# Tuning a nanobody against a DUF3888 protein

The target is a DUF3888 domain-containing protein from Thermoactinomycetaceae.

Target sequence: MKHKFILYILCCLMLFTTTGFSHPSQIPNQEYLHERALIGTLSPSIYNAIAGYYGSTKLFDSEKMISVEQSPAGSNIYIVKVQVTTFEGPQNPPYGIETVTLRVGFQGITVINFQHRDKA

Starting nanobody, numbered sequentially along the chain: QLQLVESGGGLVQPGGSLRLSCEASGFIFIASNFGWYRQAPGKQRELVAYIPSYGQTWYADSVKGRFTISRDNAKNTVYLQMNSLRPEDTAIYYCAKVPPVDSDDKRIYWGKGTPVTVSS

Here is the predicted structure of the unmutated complex.
């Protein structure tokens, strides 16, 4: 208890004394880390869905979590939608916008929909 | 401030090996994509290896099977293992932070470069 209270006081003193000492935080917040961890867990399924669509390996980045919803409501089954941008060789056109819909639950991760559009 | 610091370059005989390192700071490393580029005298700078935050690495055909890009997220470091080096691999090698295709900031951020000479 006292050690945690002392650490809190030292943290406040550091803030008070480190106005020119503190650099912009490089530690991402927990919400960001949770989202990145989820995307990372889904990445093999996303990779395989994209490879299945194109018939071969395809590079991608720009991962964006579109939605996470329960289905049915109140269940531990989640419908997750992730969008990525595909490209030829790193950063090279043509670009594709790939939206992957995944079901996440106790039985694992299953891709249940895949939508492609060309990026203008 | 964003920094990329390469090391590990030098003089090596044909058939030899070098391991380049790129220590990164000033940005969120785990969310970033990286490349190793090289520039030989009188030539344009070319991408030889690419590693995204998620997904598959990529290699130029000229180095495929001989070079391996990797990252250590705990050390904020990107590596290039170069094996079976040839005289045509002689160049200045640059570590680069490559923005996602859909990023608002489209700049590639370059390290200072580390020279590699492959010669008898």
């Amino acid at each position: 208890m006292k050690h945690k209270f002392i650490l809190y006081i030292l943290c406040c003193l550091m803030l008070f004394t480190t106005t020119g000492f503190s650099h912009p935080s490089q530690i991402p917040n927990q919400e960001y880390l949770h989202e990145r961890a989820l995307i990372g867990t889904l990445s093999p399924s996303i990779y395989n869905a994209i490879a299945g669509y194109y018939g071969s390996t395809k590079l991608f980045d720009s991962e964006k979590m579109i939605s996470v919803e329960q289905s049915p409501a109140g269940s531990n089954i989640y419908i997750v939608k992730v969008q990525v941008t595909t490209f030829e060789g790193p950063q090279n056109p043509p670009y594709g916008i790939e939206t992957v819909t995944l079901r996440v639950g106790f039985q694992g991760i299953t891709v249940i929909n895949f939508q492609h559009r060309d990026k203008a | 401030q964003l920094q990329l610091v390469e090391s590990g370059g030098g003089l090596v005989q044909p058939g030899g090996s070098l391991r380049l390192s790129c220590e990164a700071s000033g940005f969120i490393f785990i969310a970033s994509n990286f490349g190793w580029y090289r520039q030989a005298p009188g030539k344009q700078r070319e991408l030889v290896a690419y590693i995204p935050s998620y997904g598959q690495t990529w290699y130029a055909d000229s180095v495929k099977g001989r070079f391996t890009i990797s990252r250590d997220n705990a050390k904020n470091t990107v590596y290039l293992q170069m094996n079976s080096l040839r005289p045509e691999d002689t160049a200045i090698y640059y570590c680069a932070k490559v923005p996602p295709v859909d990023s608002d900031d489209k700049r590639i951020y370059w390290g200072k470069g580390t020279p590699v000479t492959v010669s008898s």

All structures and outcomes here are computational predictions, evaluated at the binding interface rather than measured.

## 1. p.Ile28His

Does p.Ile28His in CDR1 weaken or strengthen binding? It is predicted to weaken it. The binder's Ile28 rests against target Pro28, while the more polar histidine finds no lasting partner. The pose also shifts and rearranges CDR3's contacts, so the cost may not be purely local. The starting design remains the running best.

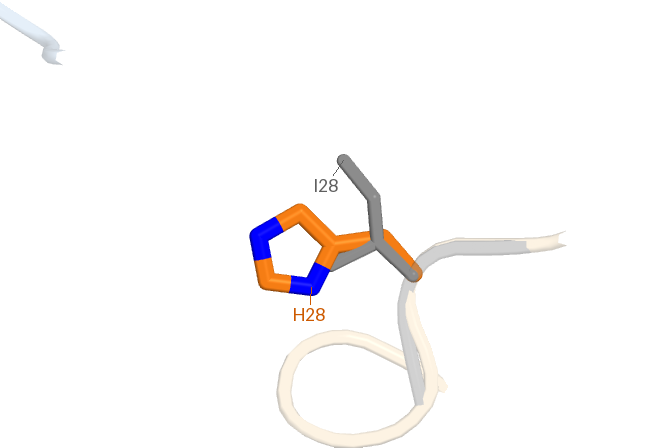
For p.Ile28His, the old binder is overlaid on the new pose, old side chain gray and new orange, with no target residue (blue elsewhere) near enough to draw. Only one of the repeated predictions is pictured each time, with dashes for its possible hydrogen bonds; the text goes by what most predictions agree on, which may be fewer bonds.

## 2. p.Ile30Trp and p.Tyr54Thr

Which way do p.Ile30Trp in CDR1 and p.Tyr54Thr in CDR2 shift affinity? Downward, the prediction suggests, and no reliable pose emerges. The binder's Ile30 has no stable contact, but Tyr54 hydrogen-bonds to target Arg36 and covers Ile39, Gly40 and Glu63. Losing that ring is a plausible cause, though the bulky tryptophan could also interfere. Neither mutation is kept.

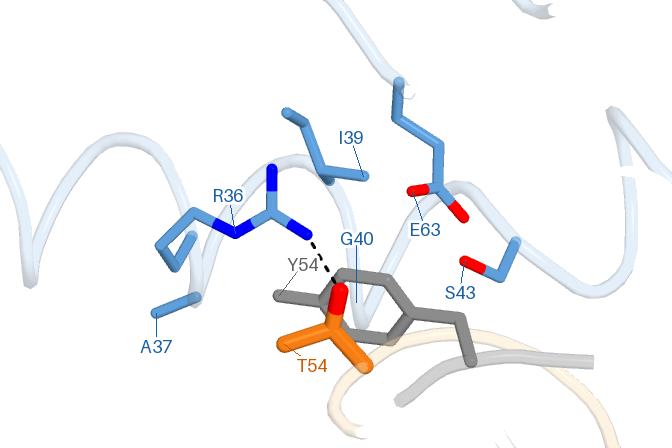
The p.Tyr54Thr site beside target Arg36, Ile39, Gly40 and Glu63.

## 3. p.Asn33Ile

What's the binding outcome of p.Asn33Ile in CDR1? A predicted improvement. Asparagine only grazes target Asp61, whereas isoleucine sits against it. A hydrocarbon side chain cannot pair with aspartate's charge, so the benefit probably comes from a closer fit. This candidate becomes the running best.

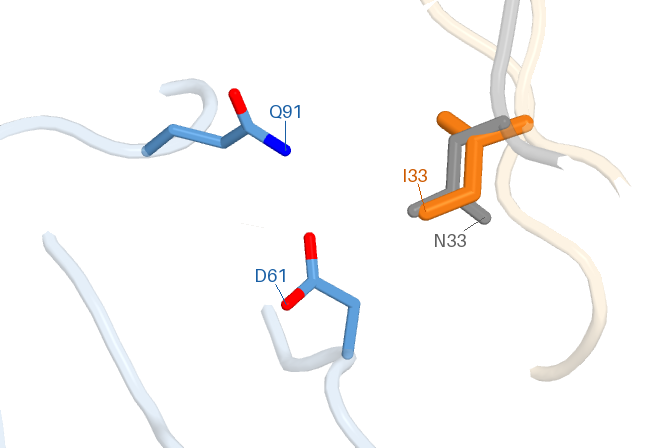
The p.Asn33Ile mutation with target Asp61 and Gln91.

## 4. p.Pro52Leu and p.Tyr54Phe

Is the candidate with p.Pro52Leu and p.Tyr54Phe in CDR2 the better binder? Yes, it is predicted better, and both mutations carry forward. Proline only brushes target Phe60, while leucine makes a hydrophobic contact with target Leu59. Phenylalanine keeps the ring against the target helix at Arg36, Ile39 and Gly40 but loses tyrosine's hydrogen bonds; binder Ser53 now bonds to Arg36 instead. Either mutation, or both, could explain the gain.

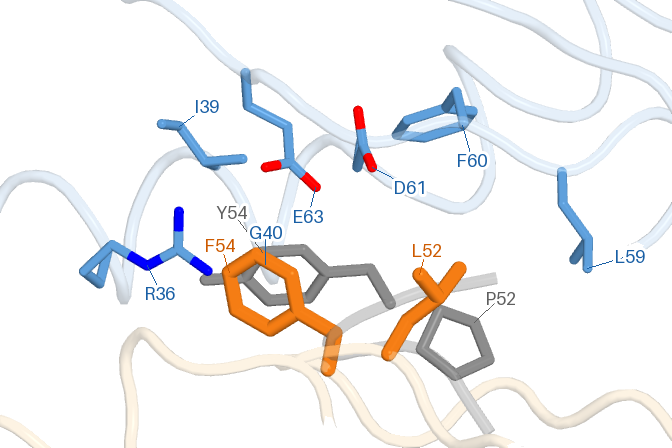
The p.Pro52Leu and p.Tyr54Phe sites among target Arg36, Ile39, Gly40, Leu59 and Phe60.

## 5. p.Ile28Thr and p.Ile33Val

Could p.Ile28Thr and p.Ile33Val in CDR1 weaken the interaction? Yes, weaker binding is predicted, and both are dropped. Binder position 28 now has no stable contact with either side chain. At position 33, the shorter valine loses touch with target Asp61, making it the likelier cause, although the pair leaves that unproven.

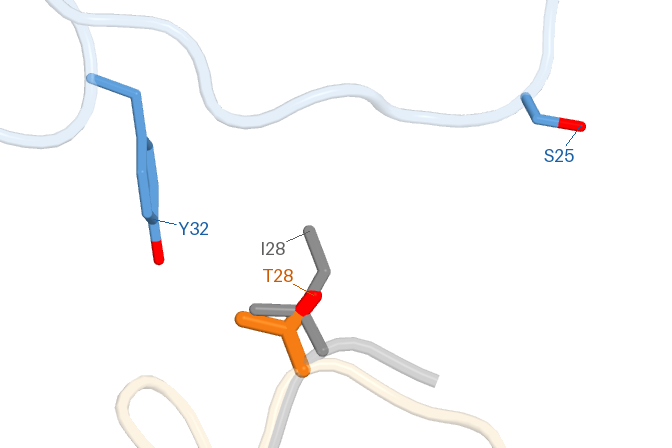
The p.Ile28Thr mutation near target Ser25 and Tyr32.

## 6. p.Ile33Tyr and p.Leu52Val

Do p.Ile33Tyr in CDR1 and p.Leu52Val in CDR2 weaken or strengthen binding? They weaken it in the model. Yet tyrosine retains target Asp61 and adds a hydrogen bond to target Glu63, and valine still meets target Leu59. The contacts don't explain the decline or single out either mutation. The running best stands.

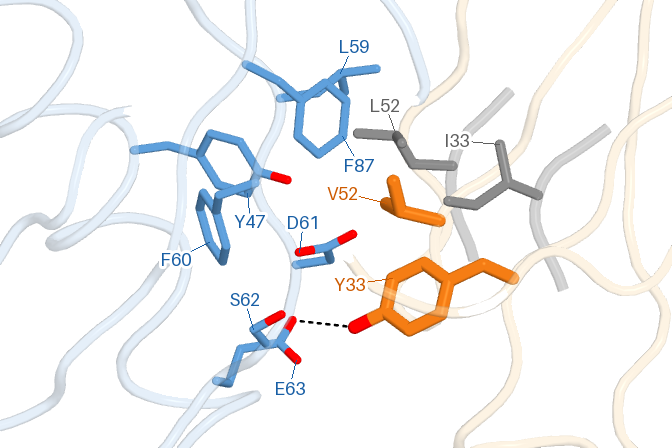
The p.Ile33Tyr and p.Leu52Val sites with target Leu59, Asp61 and Glu63.

## 7. p.Leu52Met

In which direction does p.Leu52Met in CDR2 move affinity? Downward; it is expected to drop. Methionine keeps leucine's contact with target Leu59 and also reaches target Phe87, so lost contact is no explanation. Its longer, more flexible chain may fit this spot less neatly. Leucine stays.

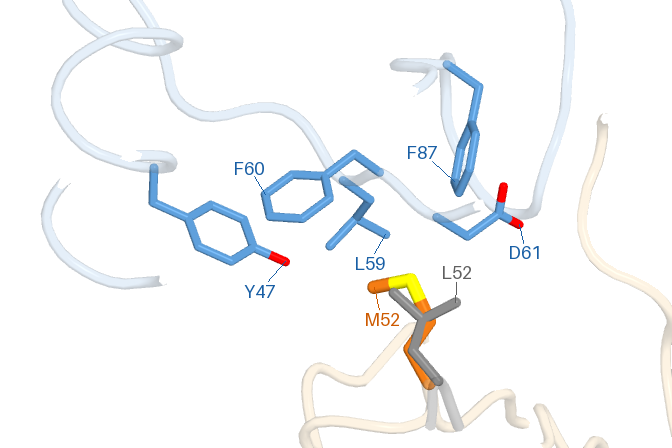
The p.Leu52Met mutation beside target Leu59, Phe60 and Phe87.

## 8. p.Val98Ile

What does p.Val98Ile in CDR3 do to binding? No meaningful shift is predicted. Both side chains merely skim target Gln91, so the extra carbon apparently has little to engage. The running best keeps valine.

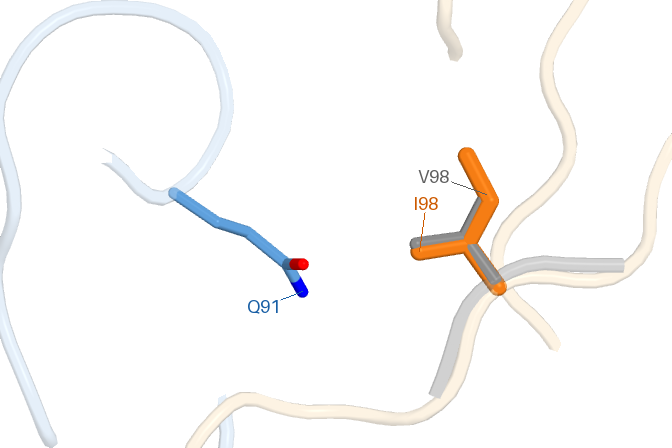
The p.Val98Ile site next to target Gln91.

## 9. p.Gln56Ile

Is the candidate with p.Gln56Ile in CDR2 predicted to bind better? No, it is predicted worse. Glutamine lies against target Tyr47 and Leu59; isoleucine keeps Tyr47 but trades Leu59 for Phe60. The binder's Leu52 also loses target Leu59, though binder Trp58 picks it up. A side chain that branches near the backbone may unsettle this patch despite being more hydrophobic. Glutamine is retained.

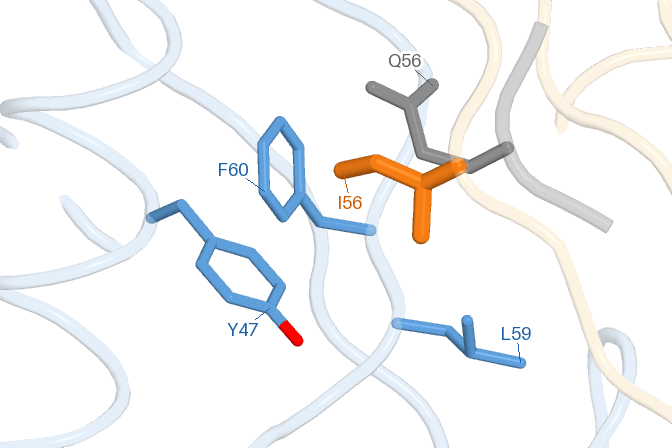
The p.Gln56Ile mutation with target Tyr47, Leu59 and Phe60.

## 10. p.Phe27Thr and p.Val101Thr

Could p.Phe27Thr in CDR1 and p.Val101Thr in CDR3 weaken the interaction? Unlikely; predicted binding stays similar. Binder position 27 loses only a marginal contact with target Gln26. Binder Thr101 preserves valine's backbone hydrogen bonds to target Asp61 and Ser62 and adds a side-chain bond to Asp61, but no longer meets target Phe87, Gln91 or Lys119. The polar gain may offset the lost packing. Neither mutation is adopted.

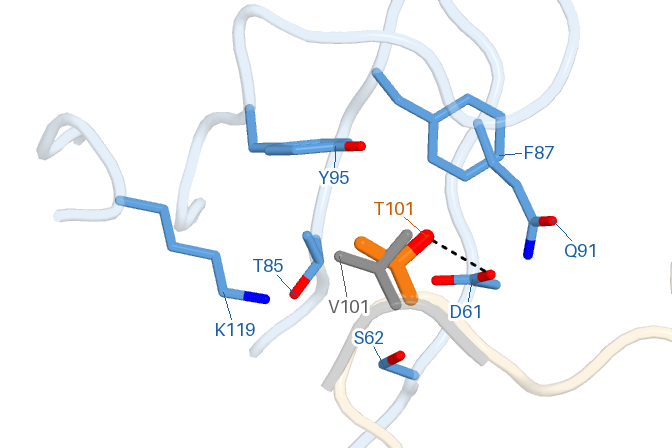
The p.Val101Thr site among target Asp61, Ser62, Thr85, Phe87 and Tyr95.

## 11. p.Leu52Ile

Does p.Leu52Ile in CDR2 weaken or strengthen binding? It weakens the computed binding. Both isomers touch target Leu59, but with isoleucine the binder's neighboring Ser53 loses its hydrogen bond to target Arg36. Moving the branch point may nudge the loop, and leucine remains in the running best.

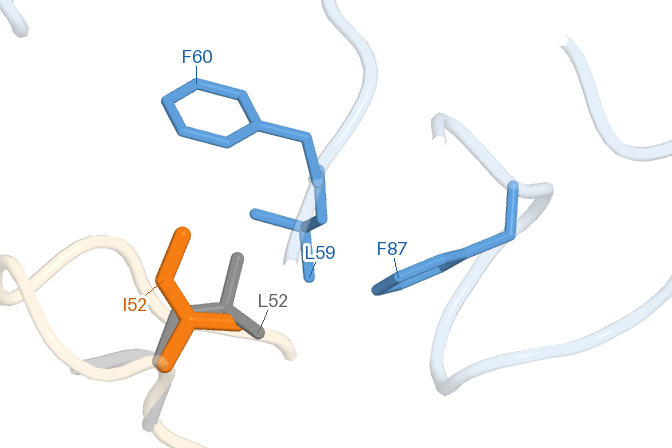
The p.Leu52Ile site, with the old binder overlaid on the new pose, near target Leu59, Phe60 and Phe87.

## 12. p.Ser53Thr

Which way does p.Ser53Thr in CDR2 shift affinity? Neither way; it is expected to hold steady. Both residues offer a hydroxyl and hydrogen-bond to target Arg36, and the added methyl group seems to matter little. Serine stays.

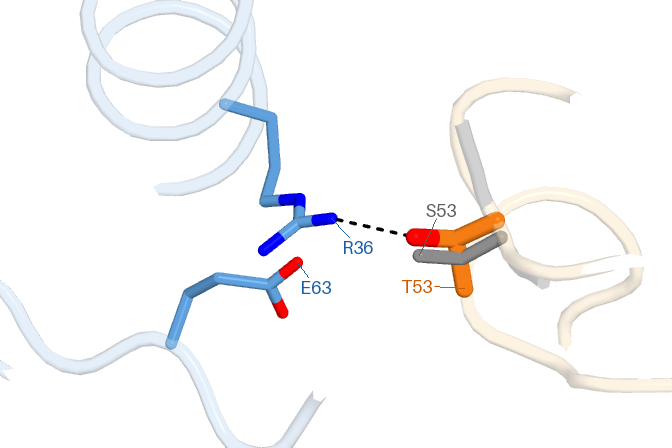
The p.Ser53Thr mutation beside target Arg36 and Glu63.

## 13. p.Ile28Met

What's the binding outcome of p.Ile28Met in CDR1? No meaningful change in the prediction. Where isoleucine has no lasting partner, methionine reaches target Pro28 and Tyr32, and its backbone hydrogen-bonds to that of target Ser25. The contacts don't reveal why this brings no benefit. The mutation is set aside.

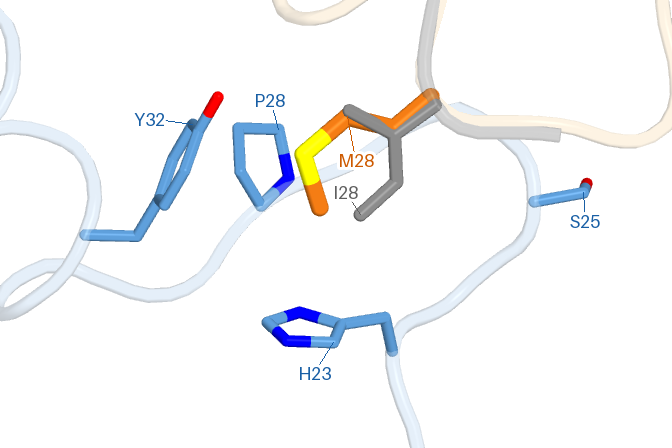
The p.Ile28Met site with target His23, Ser25, Pro28 and Tyr32.

## 14. p.Tyr50His and p.Thr57Ala

Is the candidate with p.Tyr50His and p.Thr57Ala in CDR2 the better binder? No, it is predicted comparable. Tyrosine meets target Pro90 and Gln91, while the smaller histidine keeps only Pro90. Binder position 57 grazes target Leu59 either way. A new contact between binder Leu52 and target Phe87 may balance the loss. The running best is unchanged.

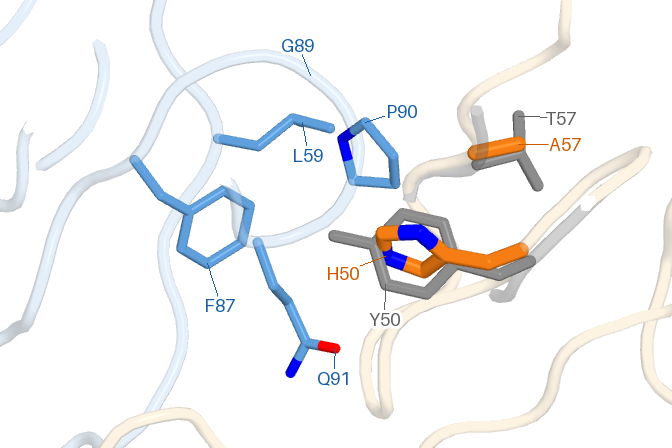
The p.Tyr50His and p.Thr57Ala sites near target Leu59, Phe87, Pro90 and Gln91.

## 15. p.Tyr50Met

Could p.Tyr50Met in CDR2 weaken the interaction? Unlikely; it is predicted to strengthen it, making this candidate the running best. Methionine holds on to target Pro90 and Gln91, while binder Leu52 gains target Phe87 and binder Ile28 gains target Gln26. Replacing tyrosine may let the loop settle closer, and methionine, unlike histidine, does so without giving up Gln91.

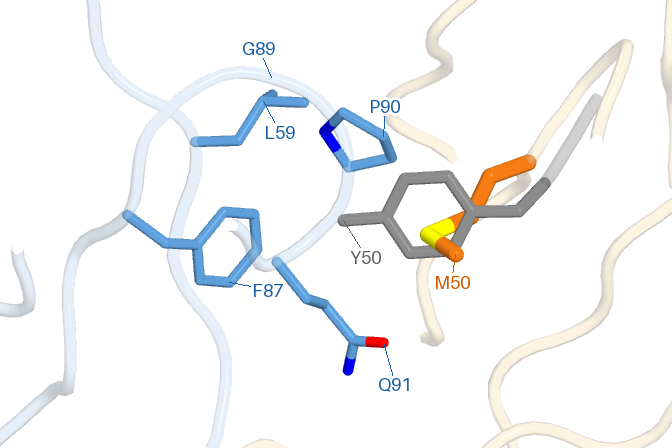
The p.Tyr50Met mutation beside target Phe87, Gly89, Pro90 and Gln91.

## 16. p.Leu52Gly

Does p.Leu52Gly in CDR2 weaken or strengthen binding? It is predicted to weaken it greatly. Leucine bridges target Leu59 and Phe87, while glycine makes no stable contact. Removing the side chain probably leaves a gap over this hydrophobic patch and loosens the loop. Leucine is kept.

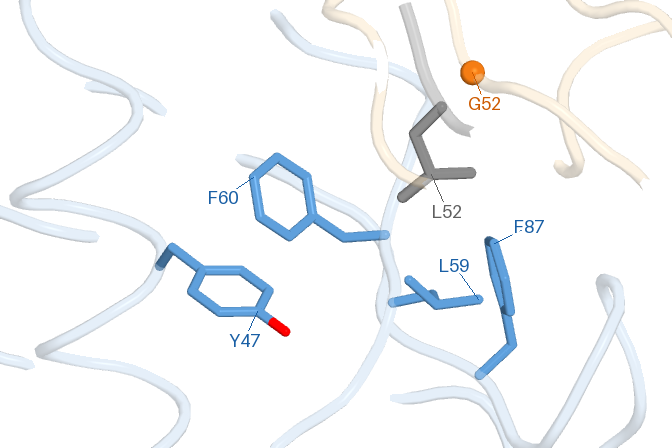
The p.Leu52Gly site with target Tyr47, Leu59, Phe60 and Phe87.

## What this target wants from a binder

The best design overall is candidate 15, which carries p.Asn33Ile, p.Tyr50Met, p.Pro52Leu and p.Tyr54Phe. It is predicted to bind far better than the starting nanobody, with a confidently modelled interface.

Final sequence: QLQLVESGGGLVQPGGSLRLSCEASGFIFIASIFGWYRQAPGKQRELVAMILSFGQTWYADSVKGRFTISRDNAKNTVYLQMNSLRPEDTAIYYCAKVPPVDSDDKRIYWGKGTPVTVSS

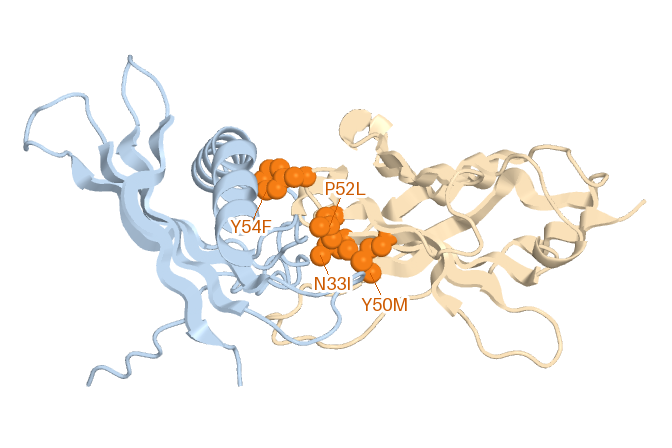
The final complex, with the target pale blue, the binder pale orange and side chains that differ from the start as orange spheres.

The predictions favor well-fitted hydrophobic side chains, chiefly in CDR2. Binder position 52 prefers leucine against target Leu59 and Phe87, and position 50 does best with methionine against target Pro90 and Gln91. An aromatic ring at binder position 54 covers the target helix around Arg36, with serine or threonine at 53 supplying a hydrogen bond. Binder Gln56 suits target Tyr47 and Leu59, and in CDR1, Ile33 fits against target Asp61.

Unchanged binder residues carry much of the rest. Leu47 and Trp58 meet target Pro90. The CDR3 backbone hydrogen-bonds to target Asp61, Ser62 and Gln91, and the binder's acidic Asp102 forms a salt bridge with target Lys119.

In the binder, the predictions argue most strongly against glycine at 52, and also against methionine or isoleucine there, isoleucine at 56 and histidine at 28. Shrinking position 54 or resizing Ile33 looks risky, though that evidence comes from paired mutations. Extra contacts alone do not reliably improve predicted binding; side-chain shape appears to matter more.